# Side-chain replacements in a minibinder against a Phascolarctobacterium thioesterase domain-containing protein

The target is a thioesterase domain-containing protein from Phascolarctobacterium.

Target sequence: MQPEEIIRSVKDIYTHNAFMQHCGIKVHSISCGKAAVGLRIDPAIHTNLNGKLHGGLLTTLVDNATGIACAAMGKRVVTVSMTVDFIKGAPSGAMVEAQAEVVSHNDRLITMQIHVYDTDADTLLATGSCCMLTIADFPGIPEKW

Starting binder sequence: GLSKEEMRQAFREFVASKDEIFDDDLKAYLARQFEAYVQGQPPEPVSRILIGQIIRDARIRKAQ

A model of the two together, with the target as the first chain:
């Protein structure tokens, strides 16, 4: 299977994610053990009751990027542990992108590092560290490519 | 800091909280990795983030 076909297969798994669609979260890139997802901040949708960017949205981006990166290795996972450190706020209208990378894995566990950027400003907004448990394989998606 | 027994208790509580998704083989594997950490030996890389989170959470809870 060529990389473009694998990328399409992984995208198809997430095409019908209603939560991502409602949040305006788009898949930006996929490669083996890596994924980037993002959105442009819309203050009508993405801010909390205090008018601040919703911290849960950043965590959602981290989780989505992580899950897609694992699926790009053919692994269906559940989150065992997730830590997100919030570093800096982003202005309304900013392009926010979470970039996930597999750091280490075995047959049961996958550990991830995630960086969240304001890509317009080239500014780090948050970091994430995750431990994921593999619960199944995605048929037809190889572990290495 | 945390005593060795405090660390082991934090690990036991963590594993109990994951009983729905952890099987016995995974629990045994993680127990070996965590005990290596307690004894000052390096756990396998794939377990290090999780061990770090267990210890961080235990430190926060003790400080409250």
């Amino acid at each position: 299977m060529q990389p473009e076909e694998i990328i399409r297969s992984v995208k198809d798994i997430y095409t019908h994610n209603a939560f991502m669609q409602h949040c305006g979260i788009k898949v930006h890139s996929i490669s083996c053990g890596k994924a980037a997802v993002g959105l442009r901040i819309d203050p009508a949708i993405h801010t909390n009751l205090n008018g601040k960017l919703h911290g849960g949205l950043l965590t959602t981006l981290v989780d989505n990027a992580t899950g897609i990166a694992c699926a790009a290795m053919g692994k269906r996972v559940v989150t065992v542990s997730m830590t997100v450190d919030f570093i800096k706020g982003a202005p309304s209208g900013a392009m926010v992108e979470a970039q996930a990378e597999v750091v280490s894995h075995n047959d049961r566990l996958i550990t991830m590092q995630i960086h969240v950027y304001d890509t317009d400003a080239d500014t780090l907004l948050a970091t994430g560290s995750c431990c994921m448990l593999t619960i199944a394989d995605f048929p037809g998606i190889p572990e290495k490519w | 800091g945390l005593s060795k027994e405090e660390m082991r208790q934090a690990f036991r509580e963590f594993v109990a909280s994951k009983d729905e998704i952890f099987d016995d083989d995974l629990k045994a594997y993680l127990a070996r990795q965590f005990e290596a950490y307690v004894q000052g030996q390096p756990p396998e890389p794939v377990s290090r983030i999780l061990i770090g989170q267990i210890i961080r959470d235990a430190r926060i809870r003790k400080a409250q």

All structures and effects on binding described here are computed rather than measured, and may be mistaken.

1. The first variant combines I49->T, L50->F and R56->Q in the binder's third helix, and computed binding goes down relative to the starting design. Originally, I49 lies against target T111 and S129, L50 rests on target V80 and C131, and R56 forms a salt bridge with target D85. The variant cannot be placed reliably on the target, so its contacts are unknown. Added polarity at 49, added bulk at 50 and lost charge at 56 could each contribute.

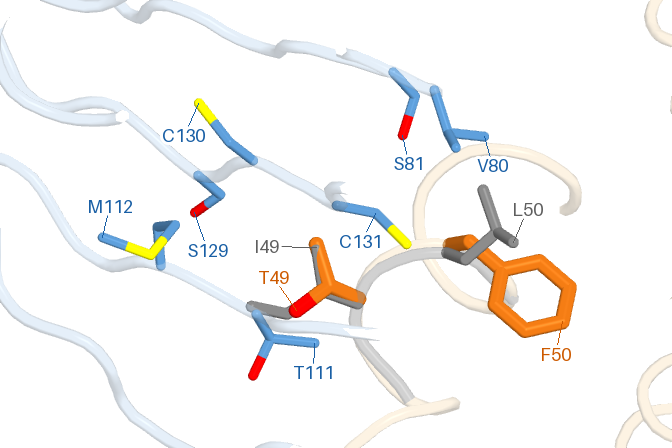
I49->T and L50->F near target V80, T111, S129 and C131, with old side chains in gray, new ones in orange and target residues in blue. In every panel, a dashed line is a polar contact in that particular model; only those that persist from model to model count as bonds in the text.

2. With D23->E, L26->S and R56->F, predicted affinity falls sharply below that of the starting design. D23, in a binder loop, pairs with target R108, while L26 in the second helix covers target R108, L109 and L133. No dependable bound structure emerges. Serine is probably too small and polar for that largely hydrophobic patch, and phenylalanine cannot pair with target D85, but these effects are not separable.

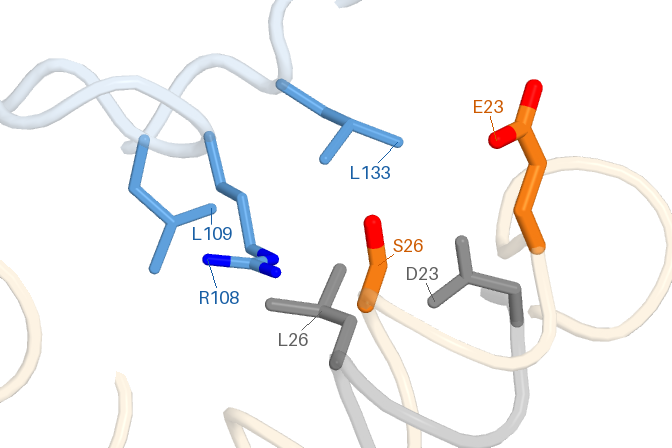
L26->S and D23->E beside target R108, L109 and L133.

3. The combination of D23->E, L26->Y and Y29->S is predicted to be highly damaging, and the starting design stays in place. Binder Y29, also in the second helix, only grazes target N106 and L109. The variant's binding mode is uncertain. Since both a smaller and a larger residue at 26 accompany a steep loss, leucine may fit its patch closely, although both variants also contain D23->E.

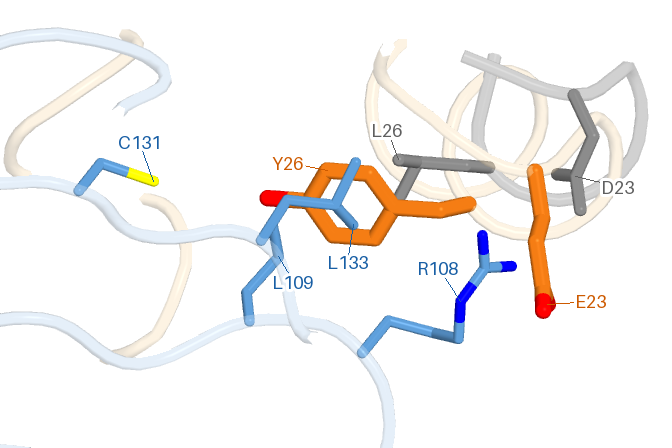
L26->Y and D23->E near target R108, L109 and L133, with the variant overlaid on the earlier design's pose.

4. A variant carrying I49->L and R56->K outperforms the starting design in silico. L49 keeps the contacts with target T111 and S129 and also reaches C130. K56 retains a positive charge but makes no persistent contact, so the salt bridge with target D85 is lost. The wider packing at 49 may outweigh that loss, though neither replacement is tested alone. Both are carried forward in what is now the best design so far.

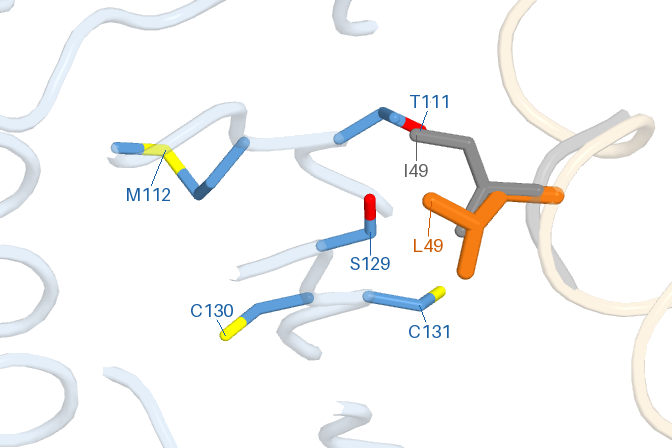
I49->L beside target T111, S129 and C130.

5. Introducing L26->R, V46->L and L49->F sends computed binding far down, and none is retained. In the best design so far, V46 of the third helix sits against target S104, H105 and L109, and its backbone hydrogen-bonds to target T111. The variant has no well-defined position on the target. Arginine at 26 would bring a positive charge close to target R108, while the larger side chains at 46 and 49 may crowd the target's strands.

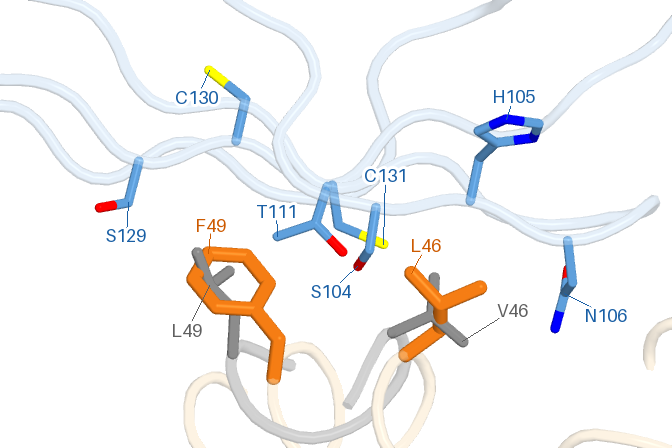
V46->L and L49->F near target S104, H105, T111 and S129.

6. After P43->Y, L49->I and Q53->N, predicted affinity falls, leaving the best design so far unchanged. Binder loop position 43 has no lasting target contact with either residue, and I49 meets the same partners as L49. In the third helix, Q53 hydrogen-bonds to target T83, whereas N53 bonds to both S81 and T83. Binder Y29 also gains a hydrogen bond to target N106. These contacts do not account for the decline, which shows that extra hydrogen bonds need not improve a prediction.

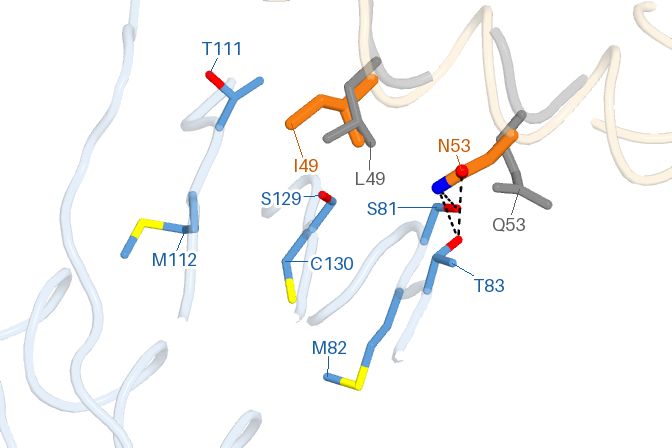
L49->I and Q53->N beside target S81, T83, T111 and S129.

7. The pair V46->I and L49->A underperforms the best design so far in silico and is set aside. I46 preserves the contacts of valine, including the backbone hydrogen bond, and adds target I110. A49, however, only brushes target T111, where leucine spans T111, S129 and C130. The likeliest reading is that a methyl group leaves this surface poorly covered and the added contact at 46 does not compensate.

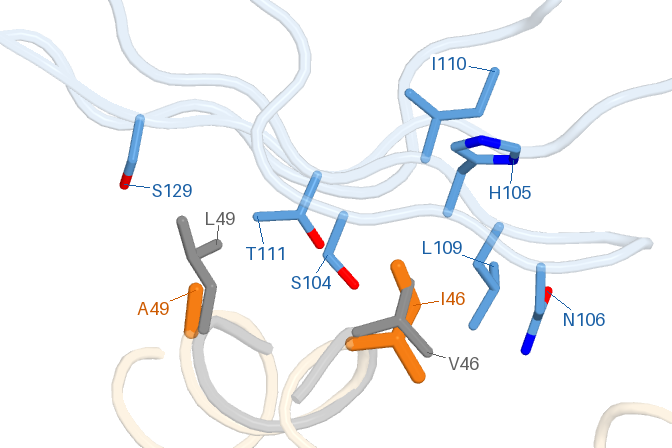
V46->I and L49->A near target S104, H105, I110, T111 and S129.

8. Together, F14->L and L50->V are predicted to be severely damaging, and neither is kept. F14, in the binder's first helix, lightly touches target V80, while L50 lies against both V80 and C131. No trustworthy complex is obtained. Both replacements shrink hydrophobic side chains near the same target valine, which may leave a gap, and valine is also less favorable than leucine within a helix.

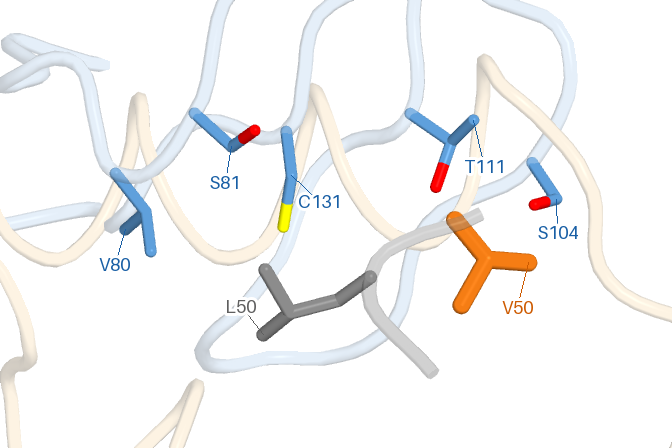
L50->V near target V80 and C131, with the variant superimposed on the earlier design's pose.

9. With Y29->F, L49->I and Q53->H, predicted affinity rises greatly. Where Q53 hydrogen-bonds only to target T83, H53 bonds to S81, T83 and S129 and also packs against these residues and M82. F29 remains marginal to the interface, and I49 keeps the partners of L49. Elsewhere, binder V46 gains contact with target N106, and K56 forms a salt bridge with target D85. Histidine plausibly suits this hydroxyl-rich surface because its ring offers both polar nitrogens and a flat face for packing, although its contribution is not isolated. All three replacements pass into the new best design so far.

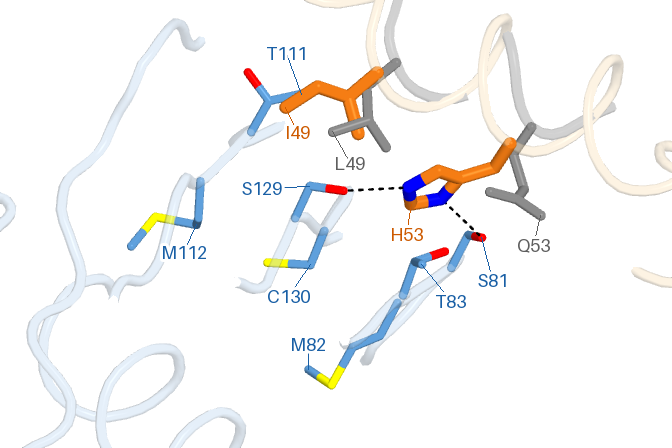
Q53->H and L49->I beside target S81, M82, T83, T111 and S129.

10. Computed binding goes down steeply with F14->L, V46->A and I49->V, which are discarded. In the best design so far, F14 rests against target V80, a contact that L14 does not sustain. A46 still meets target H105 and N106 but loses L109, along with the packing and backbone hydrogen bond to S104. V49 keeps the partners of isoleucine and adds target C131. The contacts therefore point more toward positions 14 and 46 than toward 49.

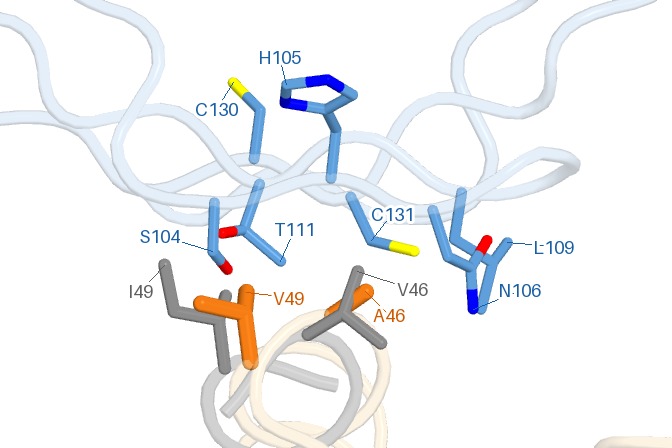
V46->A and I49->V near target S104, H105, L109, T111 and C131.

11. The variant with K18->R, D23->E and F29->Y underperforms in silico, so the best design so far stands. K18, in the first helix, lies along target V80 and hydrogen-bonds to its backbone, whereas R18 makes only glancing contact. E23 loses the salt bridge to target R108, which binder D25 takes up, and binder I21 loses contact with target L133. Position 29 stays peripheral. Although the replacements at 18 and 23 conserve charge, their different lengths and shapes appear to suit these partners less well.

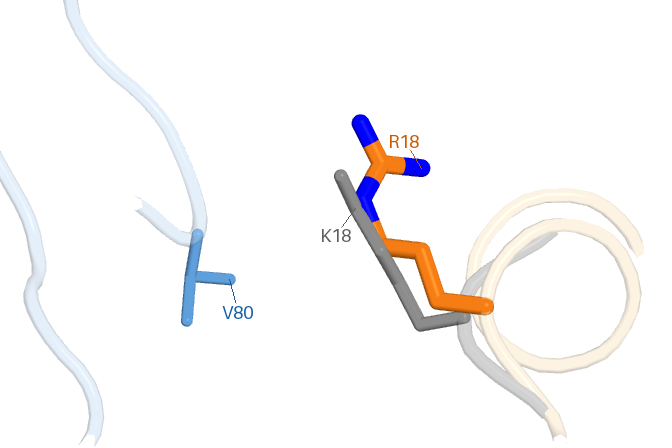
K18->R beside target V80.

12. Combining D23->Y, L26->K and V46->I makes predicted affinity fall markedly, and none of them goes forward. How this variant would sit on the target is unresolved. Tyrosine removes the charge that pairs with target R108, and lysine puts a like charge near that arginine, in place of a leucine that also covers target L109 and L133. Because I46 is accommodated in variant 7, the replacements at 23 and 26 seem the more probable causes.

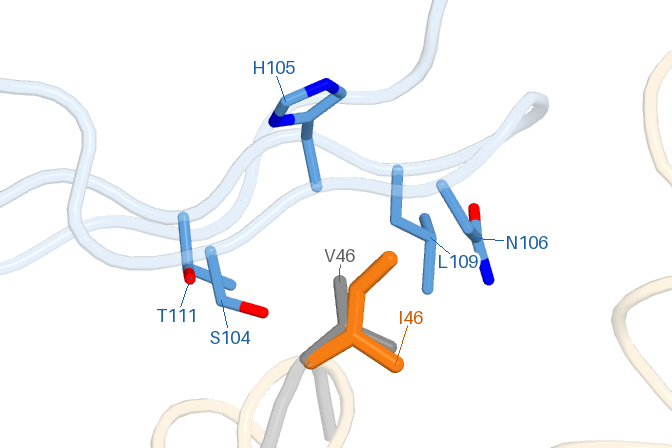
V46->I near target S104, H105, N106 and L109, with the variant laid over the earlier design's pose.

13. V46->H with I49->L is predicted to be very damaging, and the best design so far is retained. V46 nestles among target S104, H105, N106 and L109, and I49 covers target T111, S129 and C130, but the variant yields no credible bound arrangement. Leucine at 49 is compatible with the interface in variant 4, so suspicion falls mainly on histidine, which may be too bulky and polar for the space around 46.

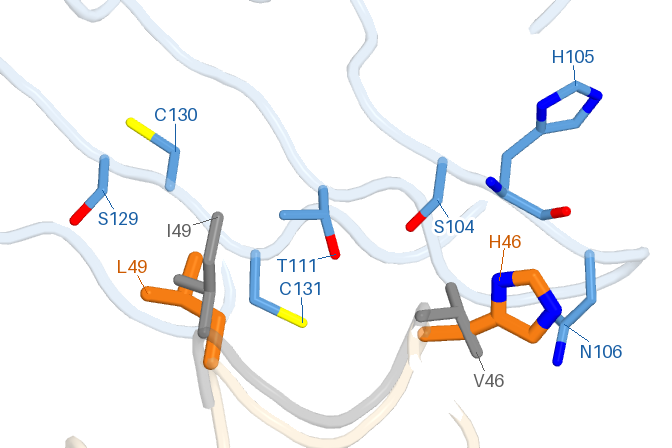
V46->H and I49->L near target S104, H105, T111 and S129.

14. When F14->L accompanies I49->L, computed binding goes down heavily, and both are dropped. L14 again fails to hold the contact with target V80. L49 keeps target S129 and C130 but exchanges T111 for C131, and binder K56 loses its salt bridge with target D85. F14->L has now appeared in three strongly disfavored variants, suggesting that the phenylalanine ring matters, though the replacement never occurs alone. The benefit that L49 seems to offer in variant 4 may also depend on its neighbors.

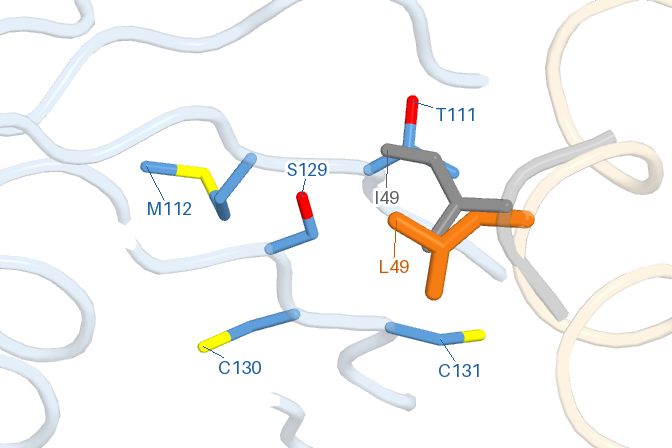
I49->L beside target T111, S129, C130 and C131.

15. A variant bearing F14->Y, L30->K and L50->M underperforms the best design so far by a wide margin in silico and is not adopted. Beforehand, F14 and L50 both meet target V80, L50 also meets C131, and L30 in the second helix just reaches target L109. The new contacts cannot be established with confidence. A hydroxyl at 14 and a charge at 30 may disturb hydrophobic packing, possibly within the binder itself, and flexible methionine may fit less snugly than leucine.

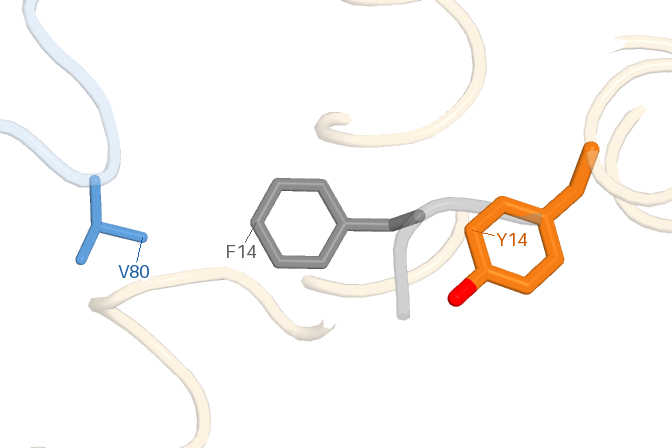
F14->Y near target V80, with the variant placed on the earlier design's pose.

16. Predicted affinity falls a long way with F22->V and V46->H, and neither enters the design. F22, in the loop after the binder's first helix, bridges target V80 and L133, a span that valine is probably too short to cover. No convincing bound structure is found. The result agrees with variant 13 in suggesting that histidine fits poorly at 46, but the loss of the ring at 22 could be equally important.

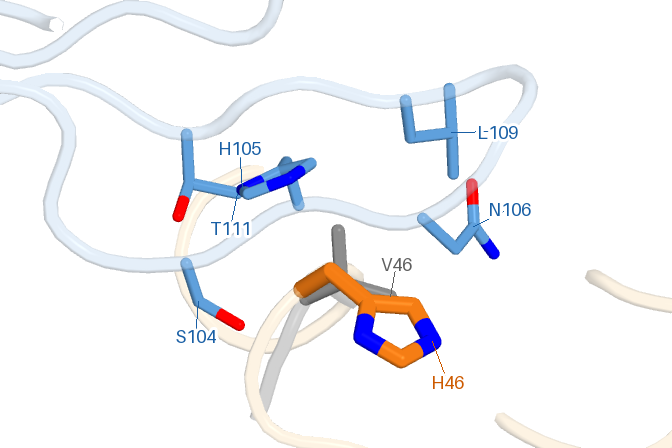
V46->H near target S104, H105, N106 and L109.

The best design overall is variant 9, which far outperforms the starting design in silico and has a confidently modelled interface. It differs from the start by Y29->F, Q53->H and R56->K, position 49 having returned to isoleucine.

Final binder sequence: GLSKEEMRQAFREFVASKDEIFDDDLKAFLARQFEAYVQGQPPEPVSRILIGHIIKDARIRKAQ

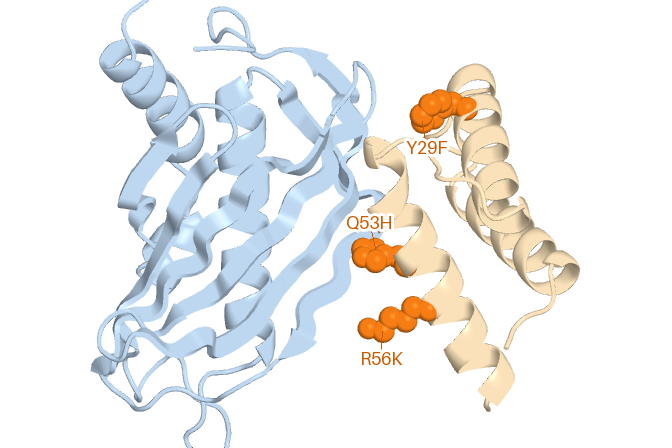
The whole final complex, with the target in pale blue, the binder in pale orange and the side chains that differ from the start as orange spheres.

For this target, the predictions favor close hydrophobic coverage of its strands, supported by well-placed polar groups. Binder F14, I21, F22, L26 and L50 cover the patch formed by target V80, L109, C131 and L133, with aromatic rings favored at 14 and 22 and leucine at 26 and 50. A compact branched residue at 46, preferably valine, suits the region around target S104, H105 and N106, while a medium aliphatic residue at 49, isoleucine in the best design, covers target T111, S129 and C130.

Among the polar positions, the predictions favor histidine at 53 against target S81, T83 and S129, lysine at 18 for the backbone of target V80, aspartate at 23 opposite target R108, and a positive residue at 56 near target D85. They weigh against shrinking the hydrophobic side chains at 14, 22 and 50, placing charged or polar residues at 26, putting alanine or bulky rings at 46 and 49, and assuming that equal charge makes residues interchangeable at 18 and 23. Because every variant combines replacements, these preferences at individual positions remain inferences.